Researcher: The target is a BolA-like protein from Metakinetoplastina, possibly a single domain of it, and the binder is a nanobody.

Target sequence: MFRMTRLRMAITAADIEAKLRNSEKLKPVHGVKVVDVSGGCGSFFNITVTSAAFRDRSLVQQHRLVNEVLKGEIPLIHGFSLTTKVE

Starting nanobody: QVQLQESGGGLVQAGGSLRLSCAASGSLEGLVANDWDRQAPGKQRELVATISSGGRTDYADSVKGRFTISRDNAKNTVYLQMNSLKPEDTAVYYCNAMLQTGPRTLVTYWGQGTQVTVSS

Here is the predicted structure of the unmutated complex.
Amino acid sequence: MFRMTRLRMAITAADIEAKLRNSEKLKPVHGVKVVDVSGGCGSFFNITVTSAAFRDRSLVQQHRLVNEVLKGEIPLIHGFSLTTKVE
Amino acid sequence: QVQLQESGGGLVQAGGSLRLSCAASGSLEGLVANDWDRQAPGKQRELVATISSGGRTDYADSVKGRFTISRDNAKNTVYLQMNSLKPEDTAVYYCNAMLQTGPRTLVTYWGQGTQVTVSS
């Protein structure tokens, strides 16, 4: 039902950026860049996250941590390209 | 681009079995892992099972011993065999594919989900 009232409320790059910057699980966050690469449709994003929380995790584990932070947004998108950095 | 389609969901009685499939279209060059997640009504999405490109598997404690993830590389399809199903396994099940495209970059694609309902 809520989809009928929110037909054009696609997830924006700003929404994703805010979620990542404010995440307790990614503290401390040193940088976030999010770009909508789906022509403004909100369906695919290029994301770069710099966070000390990635230290001592494999690349896949780092990405799963971000997936956990964005679990509410993931059902609304097709996918994303994520680059992770520790510092 | 990769597209993923889950299938095999449905209604099953407790104690029963169900096999989910996740078929991929497009190139899987760089594949590092496939996951099955689930989301039950009113609950947060959770990781259920994972399989690496090398075939190593891991499972959530709640499904360990009952669920088996596998992959058929010739068909670009990942499976989730679910045995001894419980009402608590009722959820929408989603698959993904994670492809490494750079030294620190993964691209993740998600399917749209398939409903599994386990009745008592």

Where does the nanobody sit?

Modeller: Against a helical stretch that includes the target's Leu59, Val60, His63 and Arg64, and along the neighbouring strand from Phe80 to Thr84. The nanobody's CDR3 pairs with that strand, backbone to backbone. Numbering is sequential along each chain and follows no antibody scheme. All structures and binding effects here are computed, and none is a laboratory measurement.

Researcher: What happens on changing the nanobody's valine 107 to alanine? This CDR3 valine rests against the target's Phe44 and Ser81.

Modeller: Predicted affinity increases, and the mutant becomes the running best. Alanine keeps the Ser81 contact and gives up Phe44, while the binder's Arg104 now leans on the target's Thr84. A smaller side chain may let the paired strands settle together more easily.

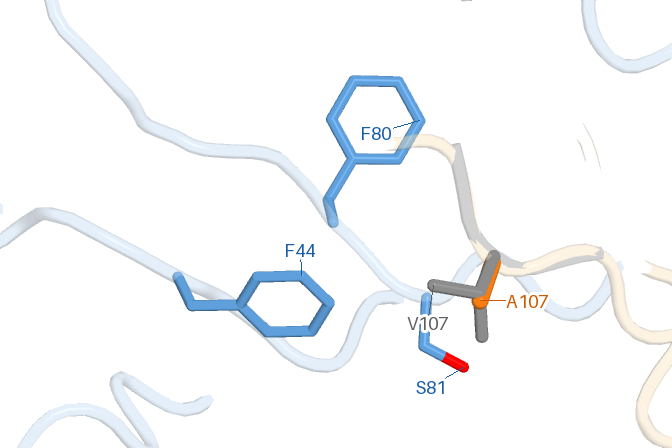
Valine 107 to alanine near the target's Phe44, Phe80 and Ser81, with the old side chain gray, the new one orange and target residues blue. Throughout, dashed lines are the polar contacts of just the one model drawn; some don't hold up in repeat predictions, and the text doesn't count them.

Researcher: And leucine 106 to aspartate? The leucine touches the target's Leu59, Val60 and His63, and its backbone hydrogen-bonds to His63 and to the Leu82 backbone.

Modeller: Predicted binding is greatly reduced, and the mutant has no reliable placement on the target. Pushing a negative charge into this largely hydrophobic patch probably costs too much in lost contact with water.

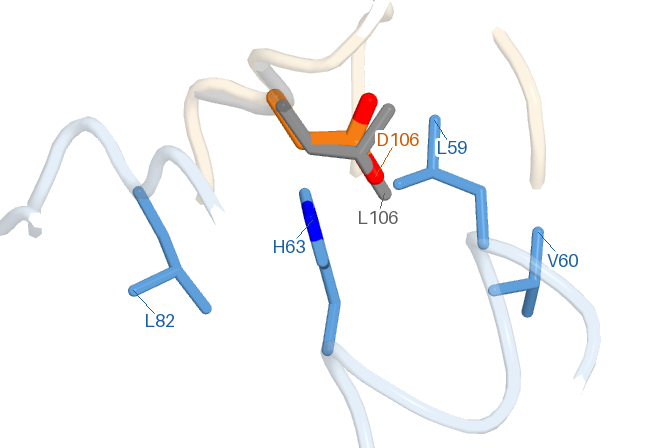
Leucine 106 to aspartate, with the target's Leu59, Val60, His63 and Leu82.

Researcher: What about leucine 106 to threonine, against those same helix residues?

Modeller: That is expected to reduce affinity, so leucine stays. Threonine hydrogen-bonds to the target's His63 and, through its backbone, to Ser81, while keeping Leu59 and Leu82. It no longer reaches Val60, and the binder's Ala107 comes away from Ser81. In this setting, the new polar contacts may not repay the lost hydrophobic cover.

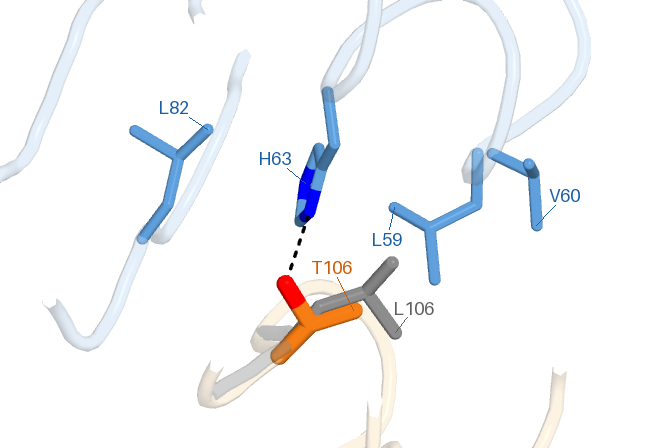
Leucine 106 to threonine, with the target's Leu59, Val60, His63 and Leu82.

Researcher: The binder's Thr108 contributes only a backbone hydrogen bond to the target's Phe80. How does threonine 108 to aspartate fare?

Modeller: It is inferior by the score and is set aside. Aspartate adds hydrogen bonds to the target's His63 and Asn67 and lies against Phe80, while the binder's Arg104 and Ala107 stop pressing on Thr84 and Ser81. Partly burying a charge beside an aromatic ring may cost more than those bonds return.

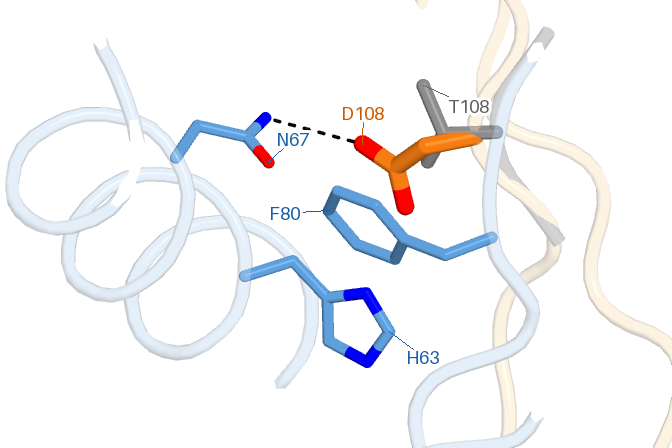
Threonine 108 to aspartate, with the target's His63, Asn67 and Phe80.

Researcher: In the running best, Ala107 touches only the target's Ser81. What does alanine 107 to tryptophan do?

Modeller: Predicted affinity decreases sharply. Tryptophan contacts the target's Phe80 and Ser81, but the binder's Tyr109 loses Phe44. The large ring probably crowds its neighbour, which fits alanine also ranking above valine here.

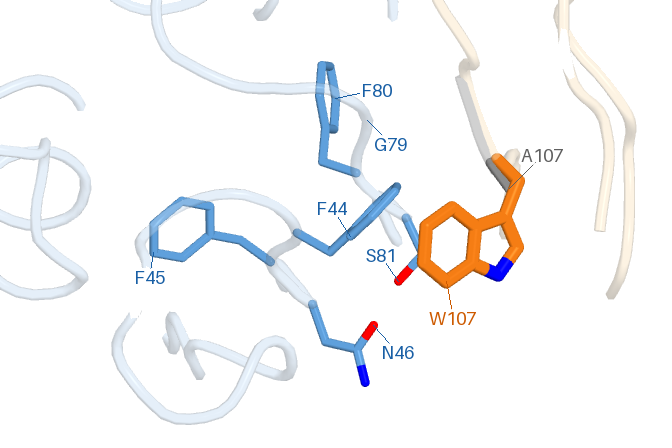
Alanine 107 to tryptophan, with the target's Phe44, Asn46, Phe80 and Ser81.

Researcher: And leucine 106 to tyrosine, where leucine meets the target's Leu59, Val60 and His63?

Modeller: Predicted binding is essentially unchanged, and leucine is retained. Tyrosine reproduces its contacts, with some shuffling nearby: the binder's Arg104 replaces Gln100 against the target's Leu59, and packing against Thr84 and Ser81 loosens. There seems to be room for a ring, but no net reward.

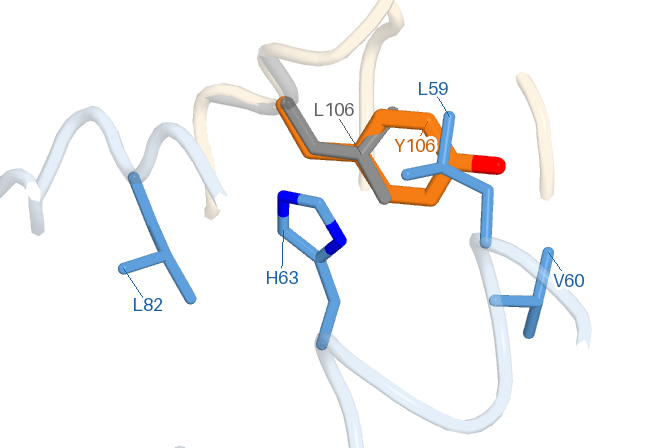
Leucine 106 to tyrosine, with the target's Leu59, Val60, His63 and Leu82.

Researcher: The binder's Tyr109 lies against the target's Phe44 and His78. What about tyrosine 109 to phenylalanine?

Modeller: The two are about level by the score, so tyrosine remains. Phenylalanine keeps both contacts, suggesting that the ring does the work and the hydroxyl adds little.

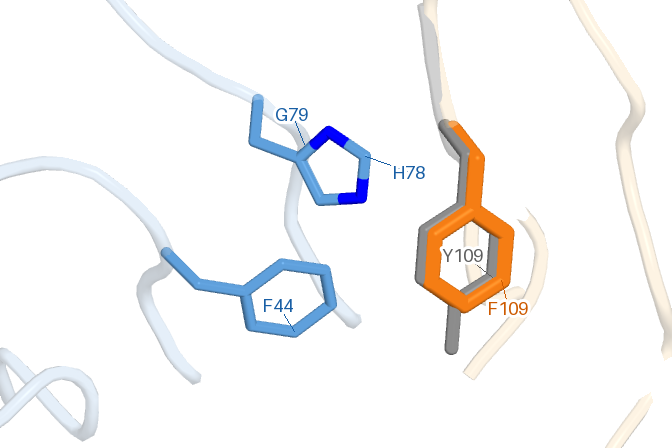
Tyrosine 109 to phenylalanine, with the target's Phe44, His78 and Gly79.

Researcher: What follows from arginine 104 to asparagine? The arginine rests on the target's Thr84 and bonds to its backbone through both side chain and main chain.

Modeller: Predicted affinity hardly moves, and the mutation is not kept. Only the bond between the backbones survives, so the arginine side chain's contacts appear dispensable.

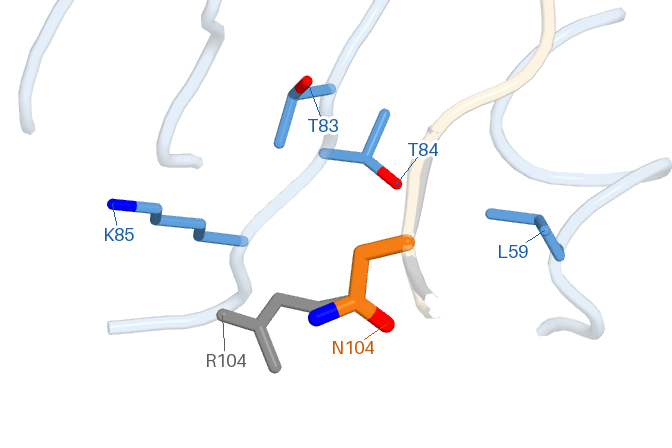
Arginine 104 to asparagine, with the target's Leu59, Thr83, Thr84 and Lys85.

Researcher: And threonine 108 to glutamine, at the position whose backbone pairs with the target's Phe80?

Modeller: This is expected to enhance affinity, and it joins Ala107 in the running best. Glutamine preserves the pairing, lies against Phe80 and hydrogen-bonds to the target's Asn67. The binder's Arg104 and Ala107 lose the same packing as with aspartate, so that loss cannot explain the difference. More likely, a longer, neutral amide reaches Asn67 without the cost of burying a charge.

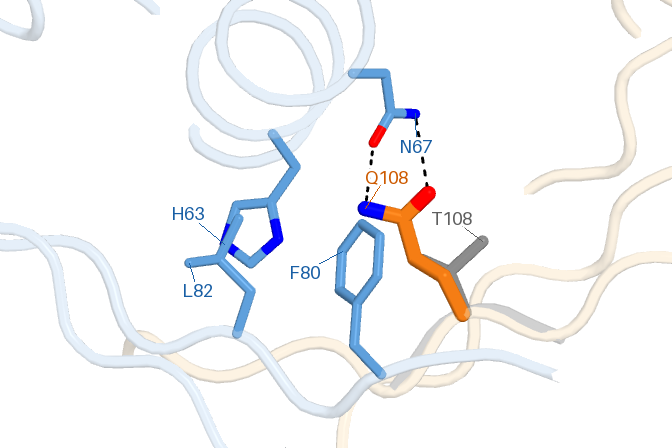
Threonine 108 to glutamine, with the target's His63, Asn67, Phe80 and Leu82.

Researcher: The binder's Thr105 touches the target's Thr83 and hydrogen-bonds to it. How does threonine 105 to tyrosine compare?

Modeller: It is far inferior by the score, and the predictions yield no trustworthy bound arrangement. Threonine suits a strand and offers a hydroxyl close to the backbone. Tyrosine probably cannot make the same bond and may be too bulky for the space.

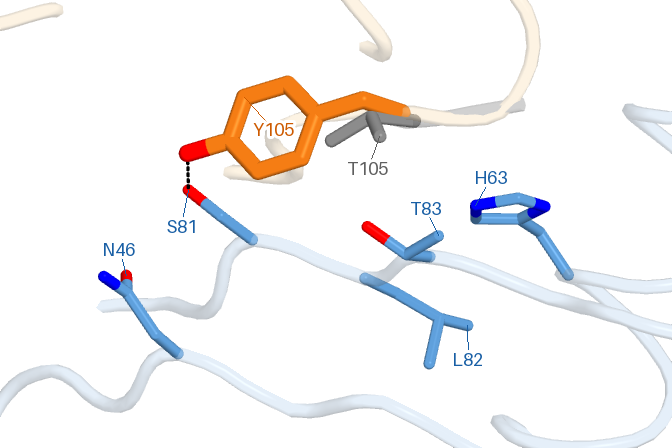
Threonine 105 to tyrosine, with the target's Asn46, Ser81, Leu82 and Thr83.

Researcher: What about leucine 106 to threonine with Gln108 present? Leucine still touches the target's Leu59, Val60 and His63 and pairs with Leu82, though its backbone bond to His63 is gone.

Modeller: Predicted binding is improved, and Thr106 enters the running best. It sits against the target's His63, hydrogen-bonds to it and keeps the Leu82 pairing. The binder's Met98 now covers Val60, and the Arg104 backbone also bonds to His63. This mutation was unfavourable alongside Thr108, so its value depends on position 108. Perhaps the loop now sits so that Met98 can supply the hydrophobic cover that leucine provided.

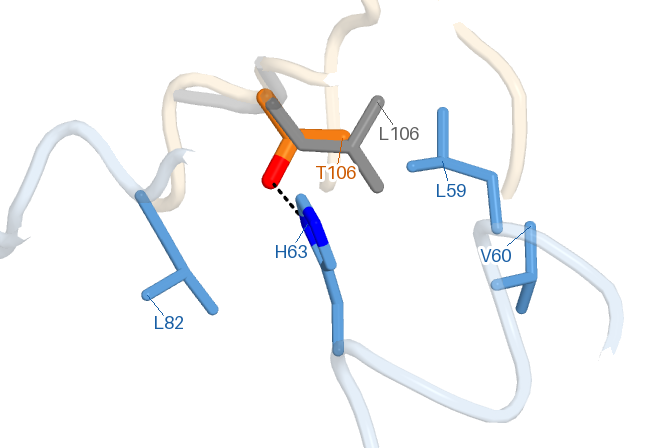
Leucine 106 to threonine, with the target's Leu59, Val60, His63 and Leu82.

Researcher: In CDR1, Asp35 forms a salt bridge with the target's Arg64. What does aspartate 35 to arginine do?

Modeller: Predicted affinity decreases by a large margin, so aspartate stays. The new arginine finds no lasting partner on the target. The binder's Val2 also loses its bond to His78, and Met98 leaves Val60. Replacing attraction with repulsion between positive charges probably disturbs the wider interface.

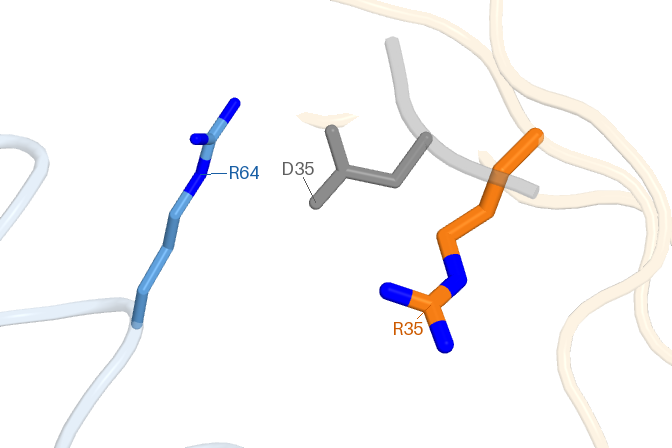
Aspartate 35 to arginine, with the target's Arg64.

Researcher: The binder's Arg104 now bonds to the target's Gln62 and Thr84 through its side chain, and to His63 and Thr84 through its backbone. What about arginine 104 to lysine?

Modeller: Predicted binding is much the same, leaving the running best as it is. Lysine keeps only the backbone bonds, and the binder's Thr106 gains contact with the target's Leu59. The lost side-chain bonds may be worth little because water can replace them.

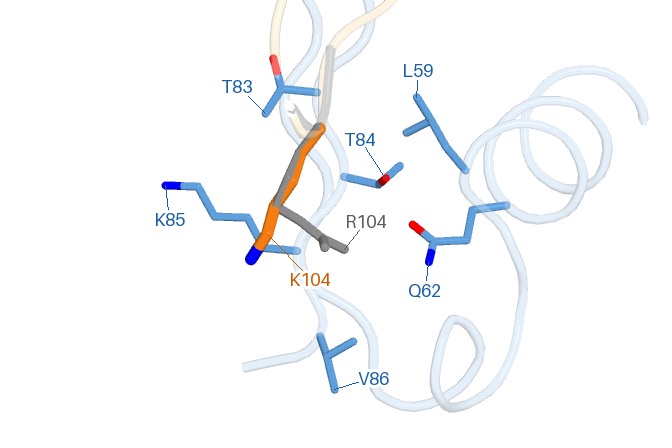
Arginine 104 to lysine, with the target's Leu59, Gln62, Thr83 and Thr84.

Researcher: And glutamine 100 to arginine? This CDR3 glutamine leans on the target's Leu59.

Modeller: No real change in affinity is predicted, and glutamine is retained. Arginine touches Leu59 too. Either side chain can presumably offer its hydrocarbon stem, while the added charge finds no partner.

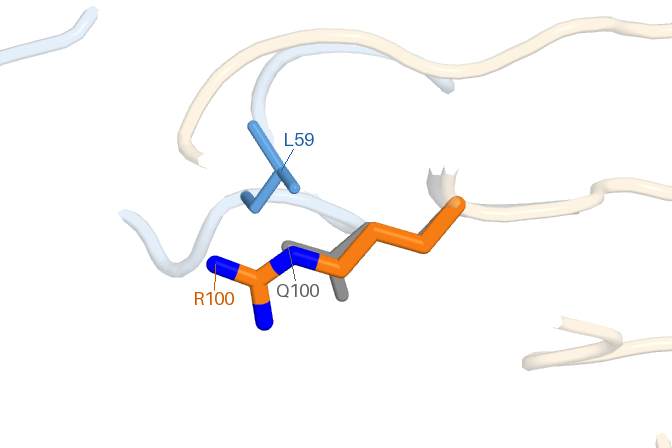
Glutamine 100 to arginine, with the target's Leu59.

Researcher: How about tyrosine 109 to histidine, at the ring that meets the target's Phe44 and His78?

Modeller: That is expected to reduce affinity, so tyrosine stays. Histidine keeps Phe44 but loses His78, as does the backbone of the binder's Val2. Since phenylalanine is tolerated, the smaller, more polar ring probably fills this spot less well.

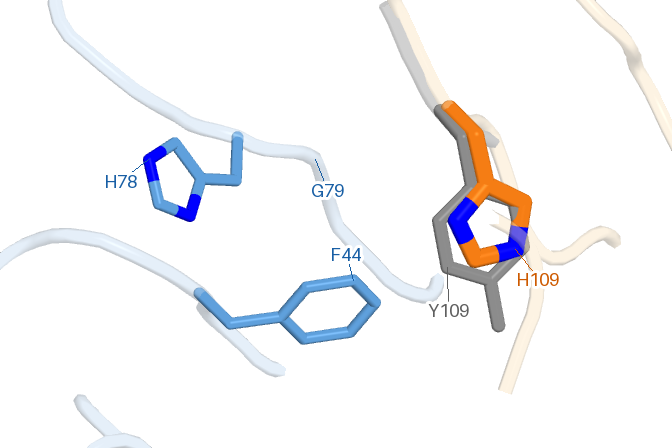
Tyrosine 109 to histidine, with the target's Phe44, His78 and Gly79.

Researcher: What does arginine 104 to tyrosine do to the bonds with the target's Gln62, His63 and Thr84?

Modeller: The mutant is about equal by the score and is not adopted. The backbone bonds to His63 and Thr84 persist, the side-chain bonds vanish, and the binder's Thr106 touches the target's Leu59. A positive charge seems unnecessary here.

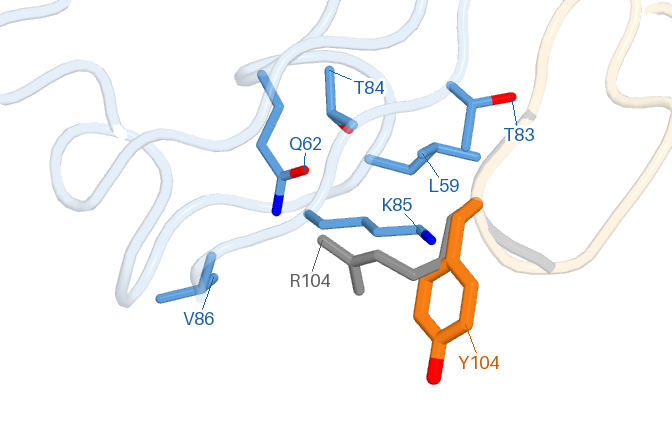
Arginine 104 to tyrosine, with the target's Leu59, Gln62, Thr83 and Thr84.

Researcher: And arginine 104 to asparagine in the current running best, where arginine also reaches the target's Gln62 and His63?

Modeller: Predicted binding is again effectively unchanged, and arginine remains. Asparagine holds the backbone bonds to His63 and Thr84, and the binder's Thr106 picks up Leu59. Side-chain length appears to matter little.

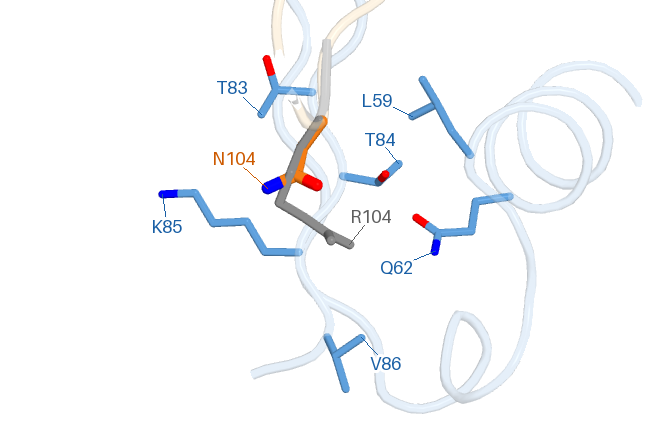
Arginine 104 to asparagine, with the target's Leu59, Gln62, Thr83 and Thr84.

Researcher: What about arginine 104 to leucine, replacing the side chain that bonds to the target's Gln62 and Thr84?

Modeller: Predicted affinity holds roughly steady, so the running best stands. Leucine makes the same backbone bonds to the target's His63 and Thr84. With charged, polar, aromatic and aliphatic residues all comparable, this position seems to work through its main chain.

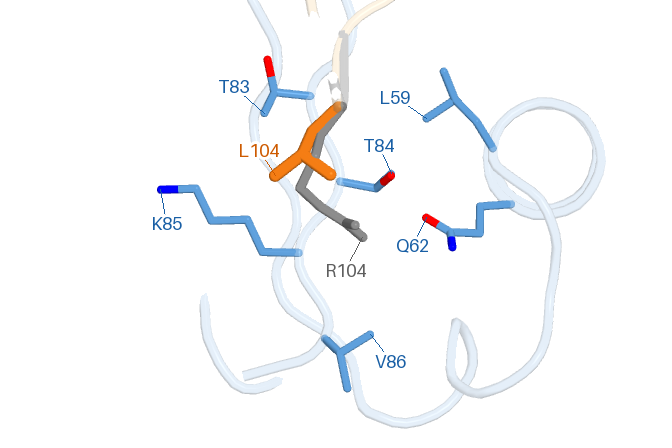
Arginine 104 to leucine, with the target's Leu59, Gln62, Thr83 and Thr84.

Researcher: Which design is best overall?

Modeller: The one combining valine 107 to alanine, threonine 108 to glutamine and leucine 106 to threonine. It is far superior to the starting nanobody by the score, and its interface is predicted with confidence.

Final nanobody: QVQLQESGGGLVQAGGSLRLSCAASGSLEGLVANDWDRQAPGKQRELVATISSGGRTDYADSVKGRFTISRDNAKNTVYLQMNSLKPEDTAVYYCNAMLQTGPRTTAQYWGQGTQVTVSS

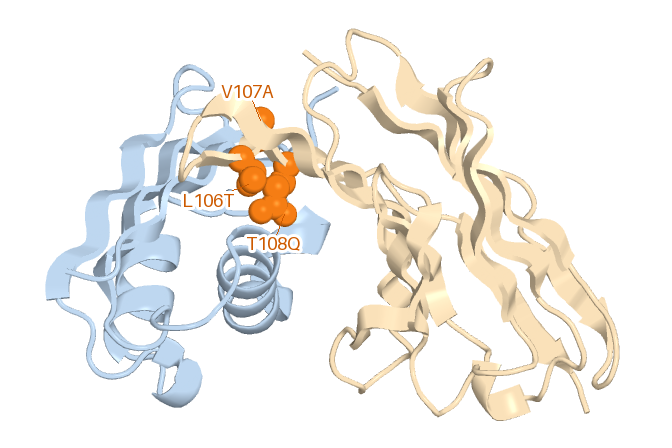
The whole final complex, with the target pale blue, the binder pale orange and side chains that differ from the start as orange spheres.

Researcher: So what does this target want from a binder?

Modeller: The predictions favor a CDR3 whose backbone pairs with the target's Thr84, Leu82, Phe80 and His78, through binder positions 104, 106, 108 and 110. Along that stretch they favor threonine at 105 for the target's Thr83, a small residue at 107, neutral glutamine at 108 for Asn67, and tyrosine or phenylalanine at 109 for Phe44 and His78. At 106, leucine or tyrosine suits the hydrophobic patch alongside Thr108, while threonine, bonding to the target's His63, is preferred alongside Gln108.

Outside CDR3, they favor keeping the binder's Asp35 opposite the target's Arg64. The framework's Gln44, Arg45 and Trp110 also meet the helical surface around the target's Lys71 and Ile74, though no mutant tests them. Position 104 accepts varied side chains, and 100 takes glutamine or arginine. The predictions argue against aspartate at 106 or 108, large rings at 105 or 107, histidine at 109, and a positive charge facing the target's Arg64.